Engineer: The target is an Acinetobacter helix-turn-helix domain-containing protein: MLDKKFFNTPLGLKHILAYELYVTHGLYQKDIAKFLGCSNNTVANYVKKLNKYKHLNDFKVLIEAKSDQVKDALIQINNSTNFPIS

The starting antibody Fv is: VH: QVQLQQSGPRLVRPSQTLSLTCAISGDSLTSNFRYWNWIRQSPSRGLEWLGYTDDDDDDGNDYAVSVKSRITVNPDTSRNQFTLQLNSVTPEDTALYYCARGLLSTVFNYWGQGTLVTVSS VL: QSALTQPASVSGSPGQSITISCTGTSSDIGRKNLVSWYQQHPDKAPKVLLYYVSIRASGVSSRFSGSKSGNTASLTISGLQAEDQADYHCSSRSSGGNLVFGGGTKLTVL

Computed backbone of the complex, before any changes:
């Protein structure tokens, strides 16, 4: 069961960003880690945690709901900025 | 604004080393998310990625399999530039060579002016 | 031989829409959104139009759009203009980590 309230927190958003940037957009984990302000291992753990849900409709809806934040992250990385919420 | 300025010889004899330099202005070699690439273009092969340096990391260089045994990309942080060395060249290395800034290794958003290098006797 | 397949040429008239395809495998296109598109006028370096399939680079007209379905990415140019006559290249990252380009497509505006 997805905890939708968690994914509206900064930590929850970092999980979504790690998953989408790595799985959907193919960024290297080292670059995602620099953006999110964490370790490569933390990025790998976030991706692993969310990968279990990749086939659930509720998860697909959640990912779509965060699509603007993912796009903003790609643009922010293009401008060499860190993620504003730690 | 970011500019990449290439320099180096345009004629190289077979078996010698091709050397090109790319000077960066408006950005820093060591900035995050930058991958500093060499790409070449010929009528027979089209655009061909050769390799990059990421001066920011221990895993800082990666090279195309087709040239991996002959290529080195060297960063020079003090001059804010990077170089291509391609050893043991043949006429098949004749191409238009570009340096390019890659965002996240995949998005080449600034390119040098190009240097046509001819490899012949 | 390029790893990504593009048509050698396409043509269109001013004001029309055209689409250029870029076909690879699941490992270089299908599974990830890494496709970029470049425009190259004669004697010029390539210029990035789109990255991550559909994100337009700064200053690129909204006439340029990108999409992906399965193992095929597409560049669509609407409202075709004479200055769109150029070569167009797609790129992605292969499963081995190499960056790969398509063979290029020459767009002629008639």
């Amino acid at each position: 069961m997805l905890d939708k309230k968690f994914f509206n927190t900064p930590l929850g958003l970092k999980h979504i960003l790690a998953y989408e940037l790595y799985v959907t957009h193919g960024l290297y984990q080292k670059d995602i880690a620099k953006f999110l302000g964490c370790s490569n291992n933390t990025v790998a753990n976030y991706v692993k945690k969310l990968n279990k849900y990749k086939h659930l409709n509720d998860f697909k809806v959640l990912i779509e709901a965060k699509s603007d934040q993912v796009k903003d992250a790609l643009i922010q990385i293009n401008n060499s900025t860190n993620f504003p919420i730690s | 604004q970011v500019q990449l300025q290439q320099s180096g010889p345009r004629l190289v004899r077979p078996s010698q080393t091709l050397s090109l330099t790319c000077a960066i202005s408006g950005d820093s070699l060591t900035s995050n998310f930058r991958y500093w690439n060499w790409i070449r273009q010929s009528p027979s092969r089209g655009l061909e990625w050769l390799g990059y340096t990421d001066d920011d990391d221990d895993d800082g260089n990666d090279y195309a399999v087709s040239v991996k045994s002959r290529i080195t990309v060297n960063p020079d942080t003090s001059r804010n530039q990077f170089t291509l060395q391609l050893n043991s060249v043949t006429p098949e290395d004749t191409a238009l060579y570009y340096c390019a800034r890659g965002l996240l290794s995949t998005v080449f958003n600034y390119w040098g002016q190009g240097t046509l290098v001819t490899v012949s006797s | 031989q390029s790893a990504l397949t593009q048509p050698a040429s396409v043509s269109g008239s001013p004001g029309q829409s055209i689409t250029i395809s870029c076909t690879g495998t699941s490992s270089d296109i299908g599974r990830k959104n890494l496709v970029s598109w470049y425009q190259q006028h004669p004697d010029k370096a390539p210029k990035v139009l789109l990255y991550y399939v559909s994100i337009r680079a700064s200053g690129v007209s909204s006439r340029f759009s990108g999409s992906k379905s399965g193992n095929t990415a597409s560049l669509t140019i609407s409202g075709l203009q004479a200055e769109d006559q150029a070569d167009y290249h797609c790129s992605s990252r292969s499963s081995g980590g190499n960056l790969v380009f398509g063979g290029g497509t020459k767009l002629t505006v008639l």

Where do they meet?

Analyst: On two largely helical target stretches, Tyr22 to Phe35 and Lys71 to Ser80. H: and L: mark the antibody's heavy and light chains, each numbered sequentially; target residues have no prefix. All structures and binding effects here are computed, not measured.

Engineer: Is binding preserved in H:Ser105Arg?

Analyst: No, predicted binding is reduced. This CDR-H3 serine only grazes Tyr28. Arginine may fit poorly there, but the mutant has no reliable pose to confirm that.

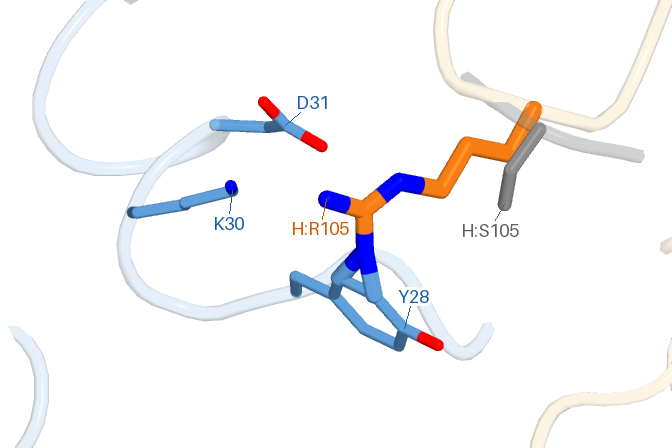
H:Ser105Arg near Tyr28, Lys30 and Asp31, with the old side chain gray, the new orange and the target blue. These views use one predicted model apiece and draw its polar contacts as dashes; the discussion ignores those that don't recur across predictions.

Engineer: Is H:Tyr52Phe/H:Asp57Ser/L:Asn33Glu an improvement?

Analyst: No, a predicted regression. H:Tyr52 brushes Tyr28 and H:Asp57 has no steady contact, while L:Asn33 lies against His25 and shares a backbone hydrogen bond with Thr24. The new contacts are uncertain, and no single mutation can be blamed.

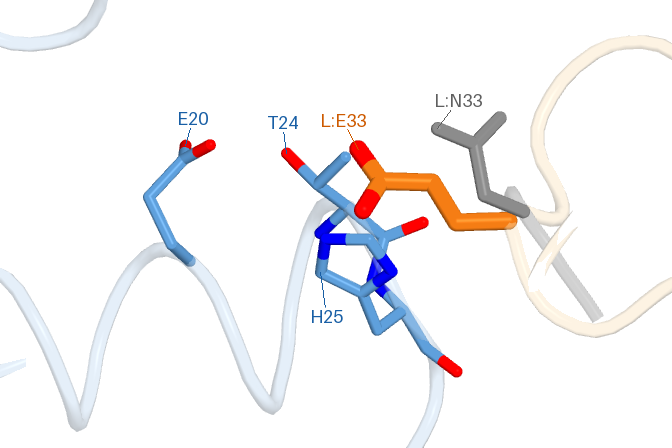
L:Asn33Glu overlaid on the baseline pose, near Glu20, Thr24 and His25.

Engineer: Is H:Tyr35Phe/H:Asp54Asn/L:Tyr52Gly worth it?

Analyst: Probably not; binding is predicted to fall sharply. Phenylalanine lacks the hydroxyl of H:Tyr35, which hydrogen-bonds to Asp31. Asparagine lacks the charge for the salt bridge to Lys30, and glycine removes a ring resting on Leu27 and Leu74. Any of these could matter, though the mutant's pose is unresolved.

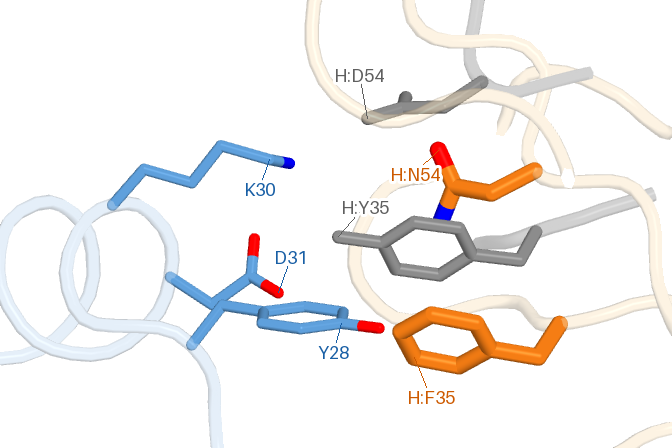
H:Tyr35Phe/H:Asp54Asn with Tyr28, Lys30 and Asp31.

Engineer: How would you categorise H:Asn32Gln/H:Leu103Thr/L:Arg93Phe?

Analyst: Affinity-reducing, by prediction. H:Asn32 is peripheral, H:Leu103 meets Asn78, and L:Arg93 hydrogen-bonds to Tyr28 and the Gly26 backbone. Phenylalanine's side chain cannot make those bonds, a plausible cost, but no dependable structure emerges.

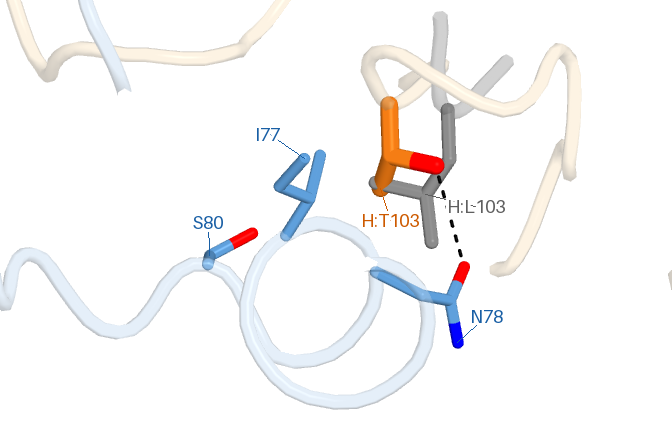
H:Leu103Thr with Ile77, Asn78 and Ser80.

Engineer: Does L:Asn33Gln preserve binding?

Analyst: No, it is expected to weaken. Glutamine keeps the amide but adds a carbon, which might disturb the close fit of CDR-L1 against Thr24 and His25. Where it settles is unclear.

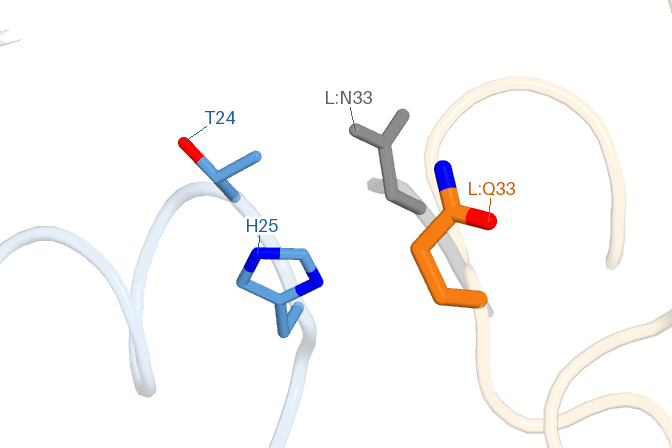
L:Asn33Gln with Thr24 and His25.

Engineer: Does L:Lys32Gly improve things?

Analyst: No, modelled binding worsens. The lysine hydrogen-bonds to the backbone of Tyr22 and Val23 and rests on Gly26. The mutant cannot be placed confidently, but glycine presumably leaves that patch uncovered and may loosen the loop.

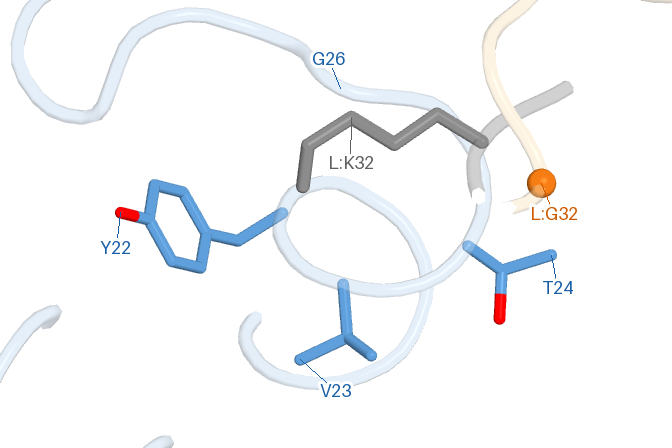
L:Lys32Gly overlaid on the baseline pose, near Tyr22, Val23 and Gly26.

Engineer: I'm thinking about H:Asp56Phe. Worth it?

Analyst: Probably not; predicted binding drops. This CDR-H2 aspartate has no steady target contact and the phenylalanine's placement is uncertain, so contacts don't explain the loss.

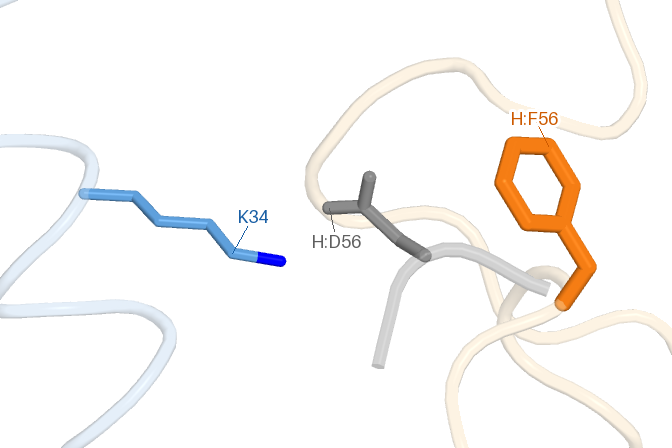
H:Asp56Phe overlaid on the baseline pose, near Lys34.

Engineer: Which category fits H:Phe33Tyr/H:Leu103Phe/L:Lys32Gly?

Analyst: Predicted affinity-reducing, with no trustworthy pose. H:Phe33 nestles among Asp31, Lys34, Phe35, Ile77 and Ser80. A hydroxyl there or a ring beside Asn78 might crowd the interface, but L:Lys32Gly is already unfavorable alone.

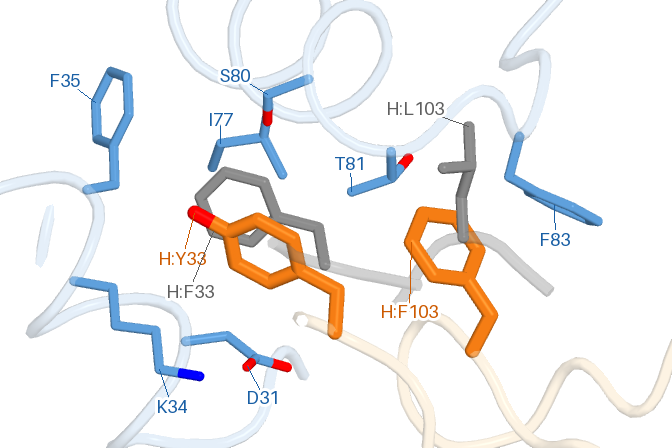
H:Phe33Tyr/H:Leu103Phe with Asp31, Lys34, Phe35, Ile77 and Ser80.

Engineer: Does binding hold up in H:Leu103Thr/L:Asn33Gln/L:Tyr51Ile?

Analyst: No, it is computed to decline. H:Leu103 contacts Asn78, and the framework residue L:Tyr51 skims Ile75 and Asn78. The replacements' contacts are unknown, and L:Asn33Gln, unfavorable by itself, may be explanation enough.

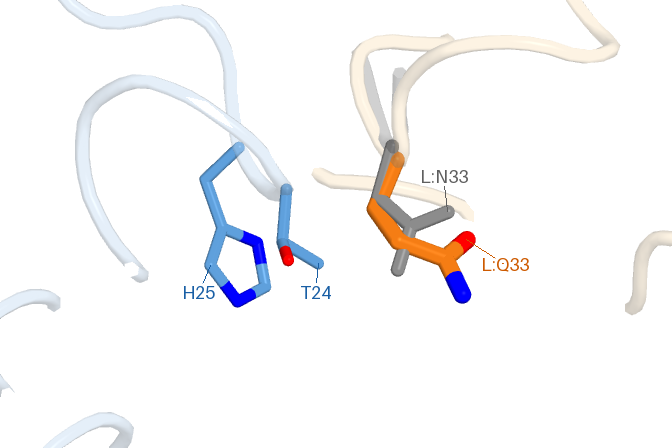
L:Asn33Gln in the triple mutant, with Thr24 and His25.

Engineer: Does H:Phe33Arg/H:Leu104Phe/H:Ser105Asp represent an improvement?

Analyst: No, a predicted step back. It puts charges in the partly hydrophobic seat of H:Phe33 and beside Tyr28, and enlarges H:Leu104, which fits against Leu27, Asp31 and Ile77. Disrupted packing is plausible, though the resulting arrangement is uncertain.

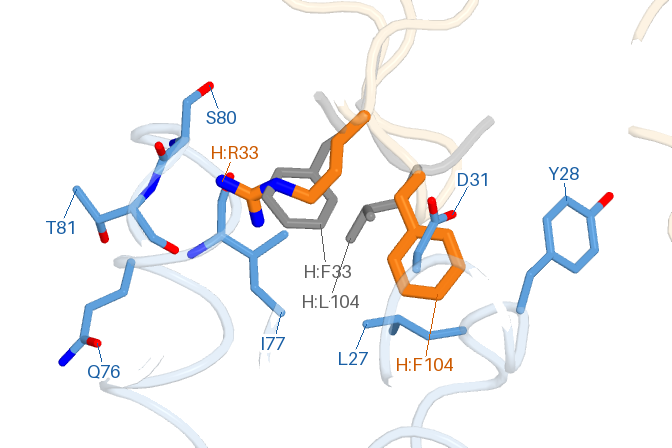
H:Phe33Arg/H:Leu104Phe overlaid on the baseline pose, near Leu27, Asp31, Ile77 and Ser80.

Engineer: Is L:Lys32Tyr worth making?

Analyst: Probably, yes. A large gain in binding is predicted, and it replaces the starting design as the baseline. Tyrosine gives up lysine's hydrogen bonds and lies against His25 and Gly26. Elsewhere, H:Phe33 loses its packing with Ser80, and L:Leu34 with His25. A broad ring apparently suits this helix end better than a flexible, charged chain.

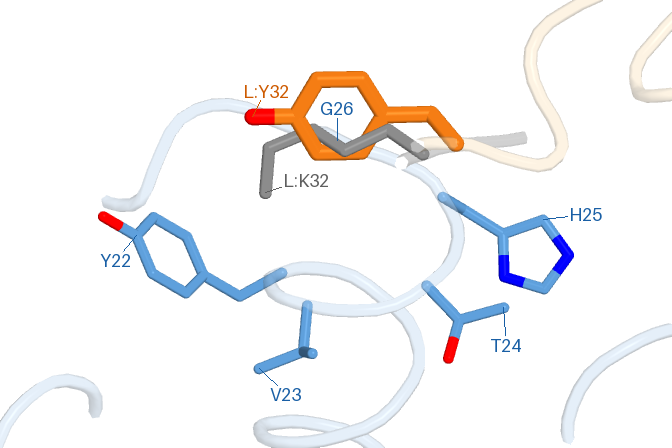
L:Lys32Tyr with Tyr22, Val23, His25 and Gly26.

Engineer: How do you classify H:Asn32Asp/H:Arg34Ile/H:Ser105His?

Analyst: Predicted affinity-reducing against the new baseline. All three original residues touch the target only lightly. The aspartate gains a salt bridge to Lys34, and the histidine packs against and hydrogen-bonds to Tyr28. Isoleucine just grazes Thr81, where arginine also reaches Ser80. Added contacts evidently don't guarantee a gain, and these don't explain the decline.

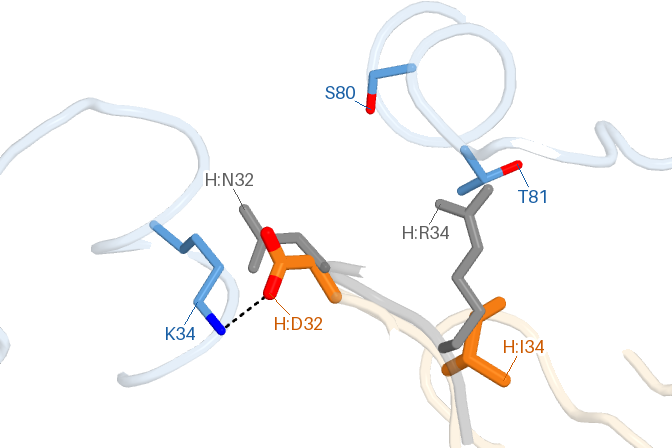
H:Asn32Asp/H:Arg34Ile with Lys34, Ser80 and Thr81.

Engineer: Is binding preserved with L:Ser94Thr?

Analyst: Yes, essentially preserved in the prediction. Neither residue at this CDR-L3 position steadily contacts the target, so the extra methyl probably matters little. The baseline stays.

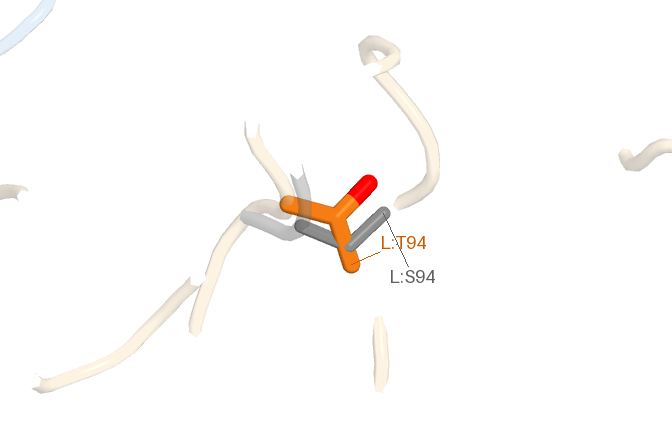
L:Ser94Thr, with no target residue close enough to draw.

Engineer: Is H:Arg34Gly an improvement?

Analyst: No, expected binding falls. Light contacts with Ser80 and Thr81 disappear and H:Tyr35 loses its packing with Lys30, although H:Phe33 regains Ser80. Glycine may make CDR-H1 too flexible. The isoleucine-containing mutant also fares worse, so arginine may contribute more than its contacts suggest.

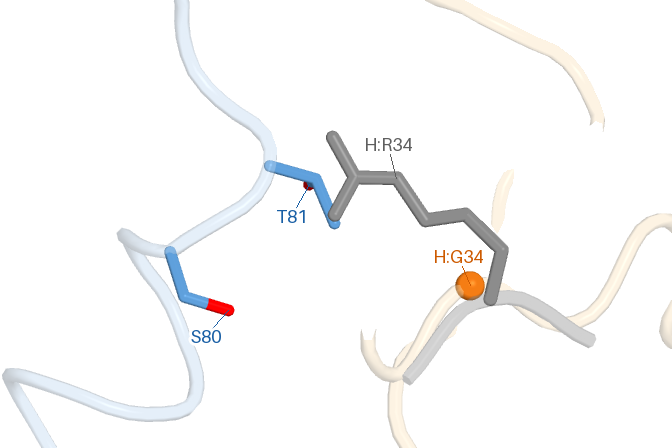
H:Arg34Gly with Ser80 and Thr81.

Engineer: Would H:Asp55Tyr/H:Leu103Val/H:Ser105His be worthwhile?

Analyst: Probably, yes. Binding is predicted to improve, making this the baseline. Tyrosine hydrogen-bonds to Asp31, where aspartate has no steady contact, and removing a negative charge may ease repulsion. Valine meets Ile77 as well as Asn78, and histidine settles against Tyr28. L:Tyr32 also picks up Val23, while H:Tyr35 loses Lys30. No mutation earns the credit alone, and H:Ser105His also appears in a losing mutant.

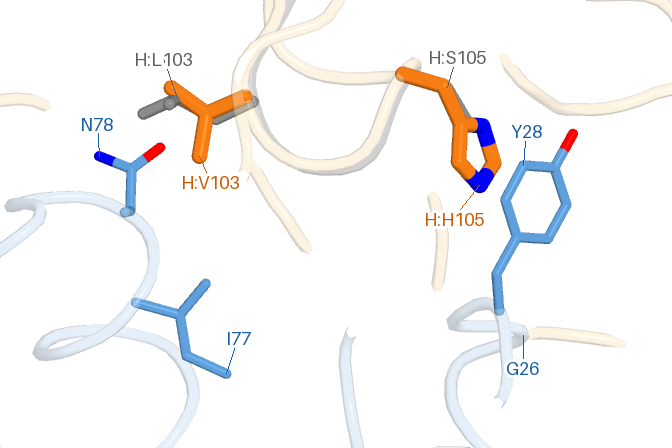
H:Leu103Val/H:Ser105His with Gly26, Tyr28, Ile77 and Asn78.

Engineer: Which design is best overall?

Analyst: The one carrying H:Asp55Tyr/H:Leu103Val/H:Ser105His/L:Lys32Tyr. It is predicted to bind far better than the start, with moderate confidence in its interface: VH: QVQLQQSGPRLVRPSQTLSLTCAISGDSLTSNFRYWNWIRQSPSRGLEWLGYTDYDDDDGNDYAVSVKSRITVNPDTSRNQFTLQLNSVTPEDTALYYCARGVLHTVFNYWGQGTLVTVSS VL: QSALTQPASVSGSPGQSITISCTGTSSDIGRYNLVSWYQQHPDKAPKVLLYYVSIRASGVSSRFSGSKSGNTASLTISGLQAEDQADYHCSSRSSGGNLVFGGGTKLTVL

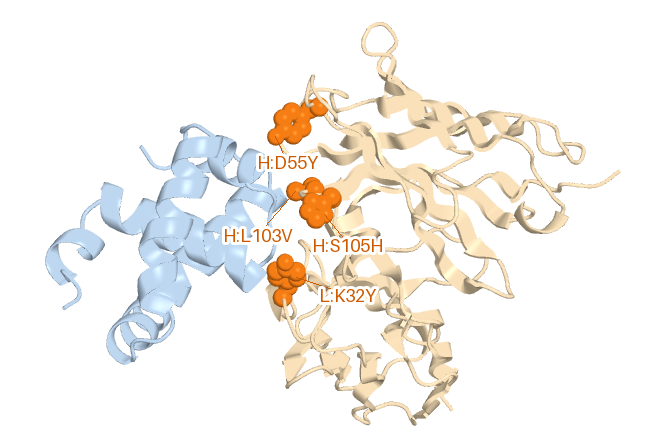
The final complex, with the target pale blue, the binder pale orange and the mutated side chains as orange spheres.

Engineer: So what does this target want from a binder?

Analyst: Most clearly, the predictions favor an aromatic ring, L:Tyr32, over Val23, His25 and Gly26, beside the short amide of L:Asn33. They favor hydrophobic packing from H:Phe33, H:Val103 and H:Leu104 around Ile77, from L:Tyr52 and L:Ile55 on Leu74, and a ring, H:His105, against Tyr28. The polar partners are H:Tyr35 and H:Tyr55 for Asp31, acidic H:Asp54 for Lys30, L:Arg93 for the Gly26 backbone and H:Arg34 for Ser80, though most are never tested singly.

They disfavor glycine in place of L:Tyr32 or H:Arg34, lengthening L:Asn33, arginine in place of H:His105, phenylalanine in place of H:Asp56, and stripping several polar and aromatic contacts at once.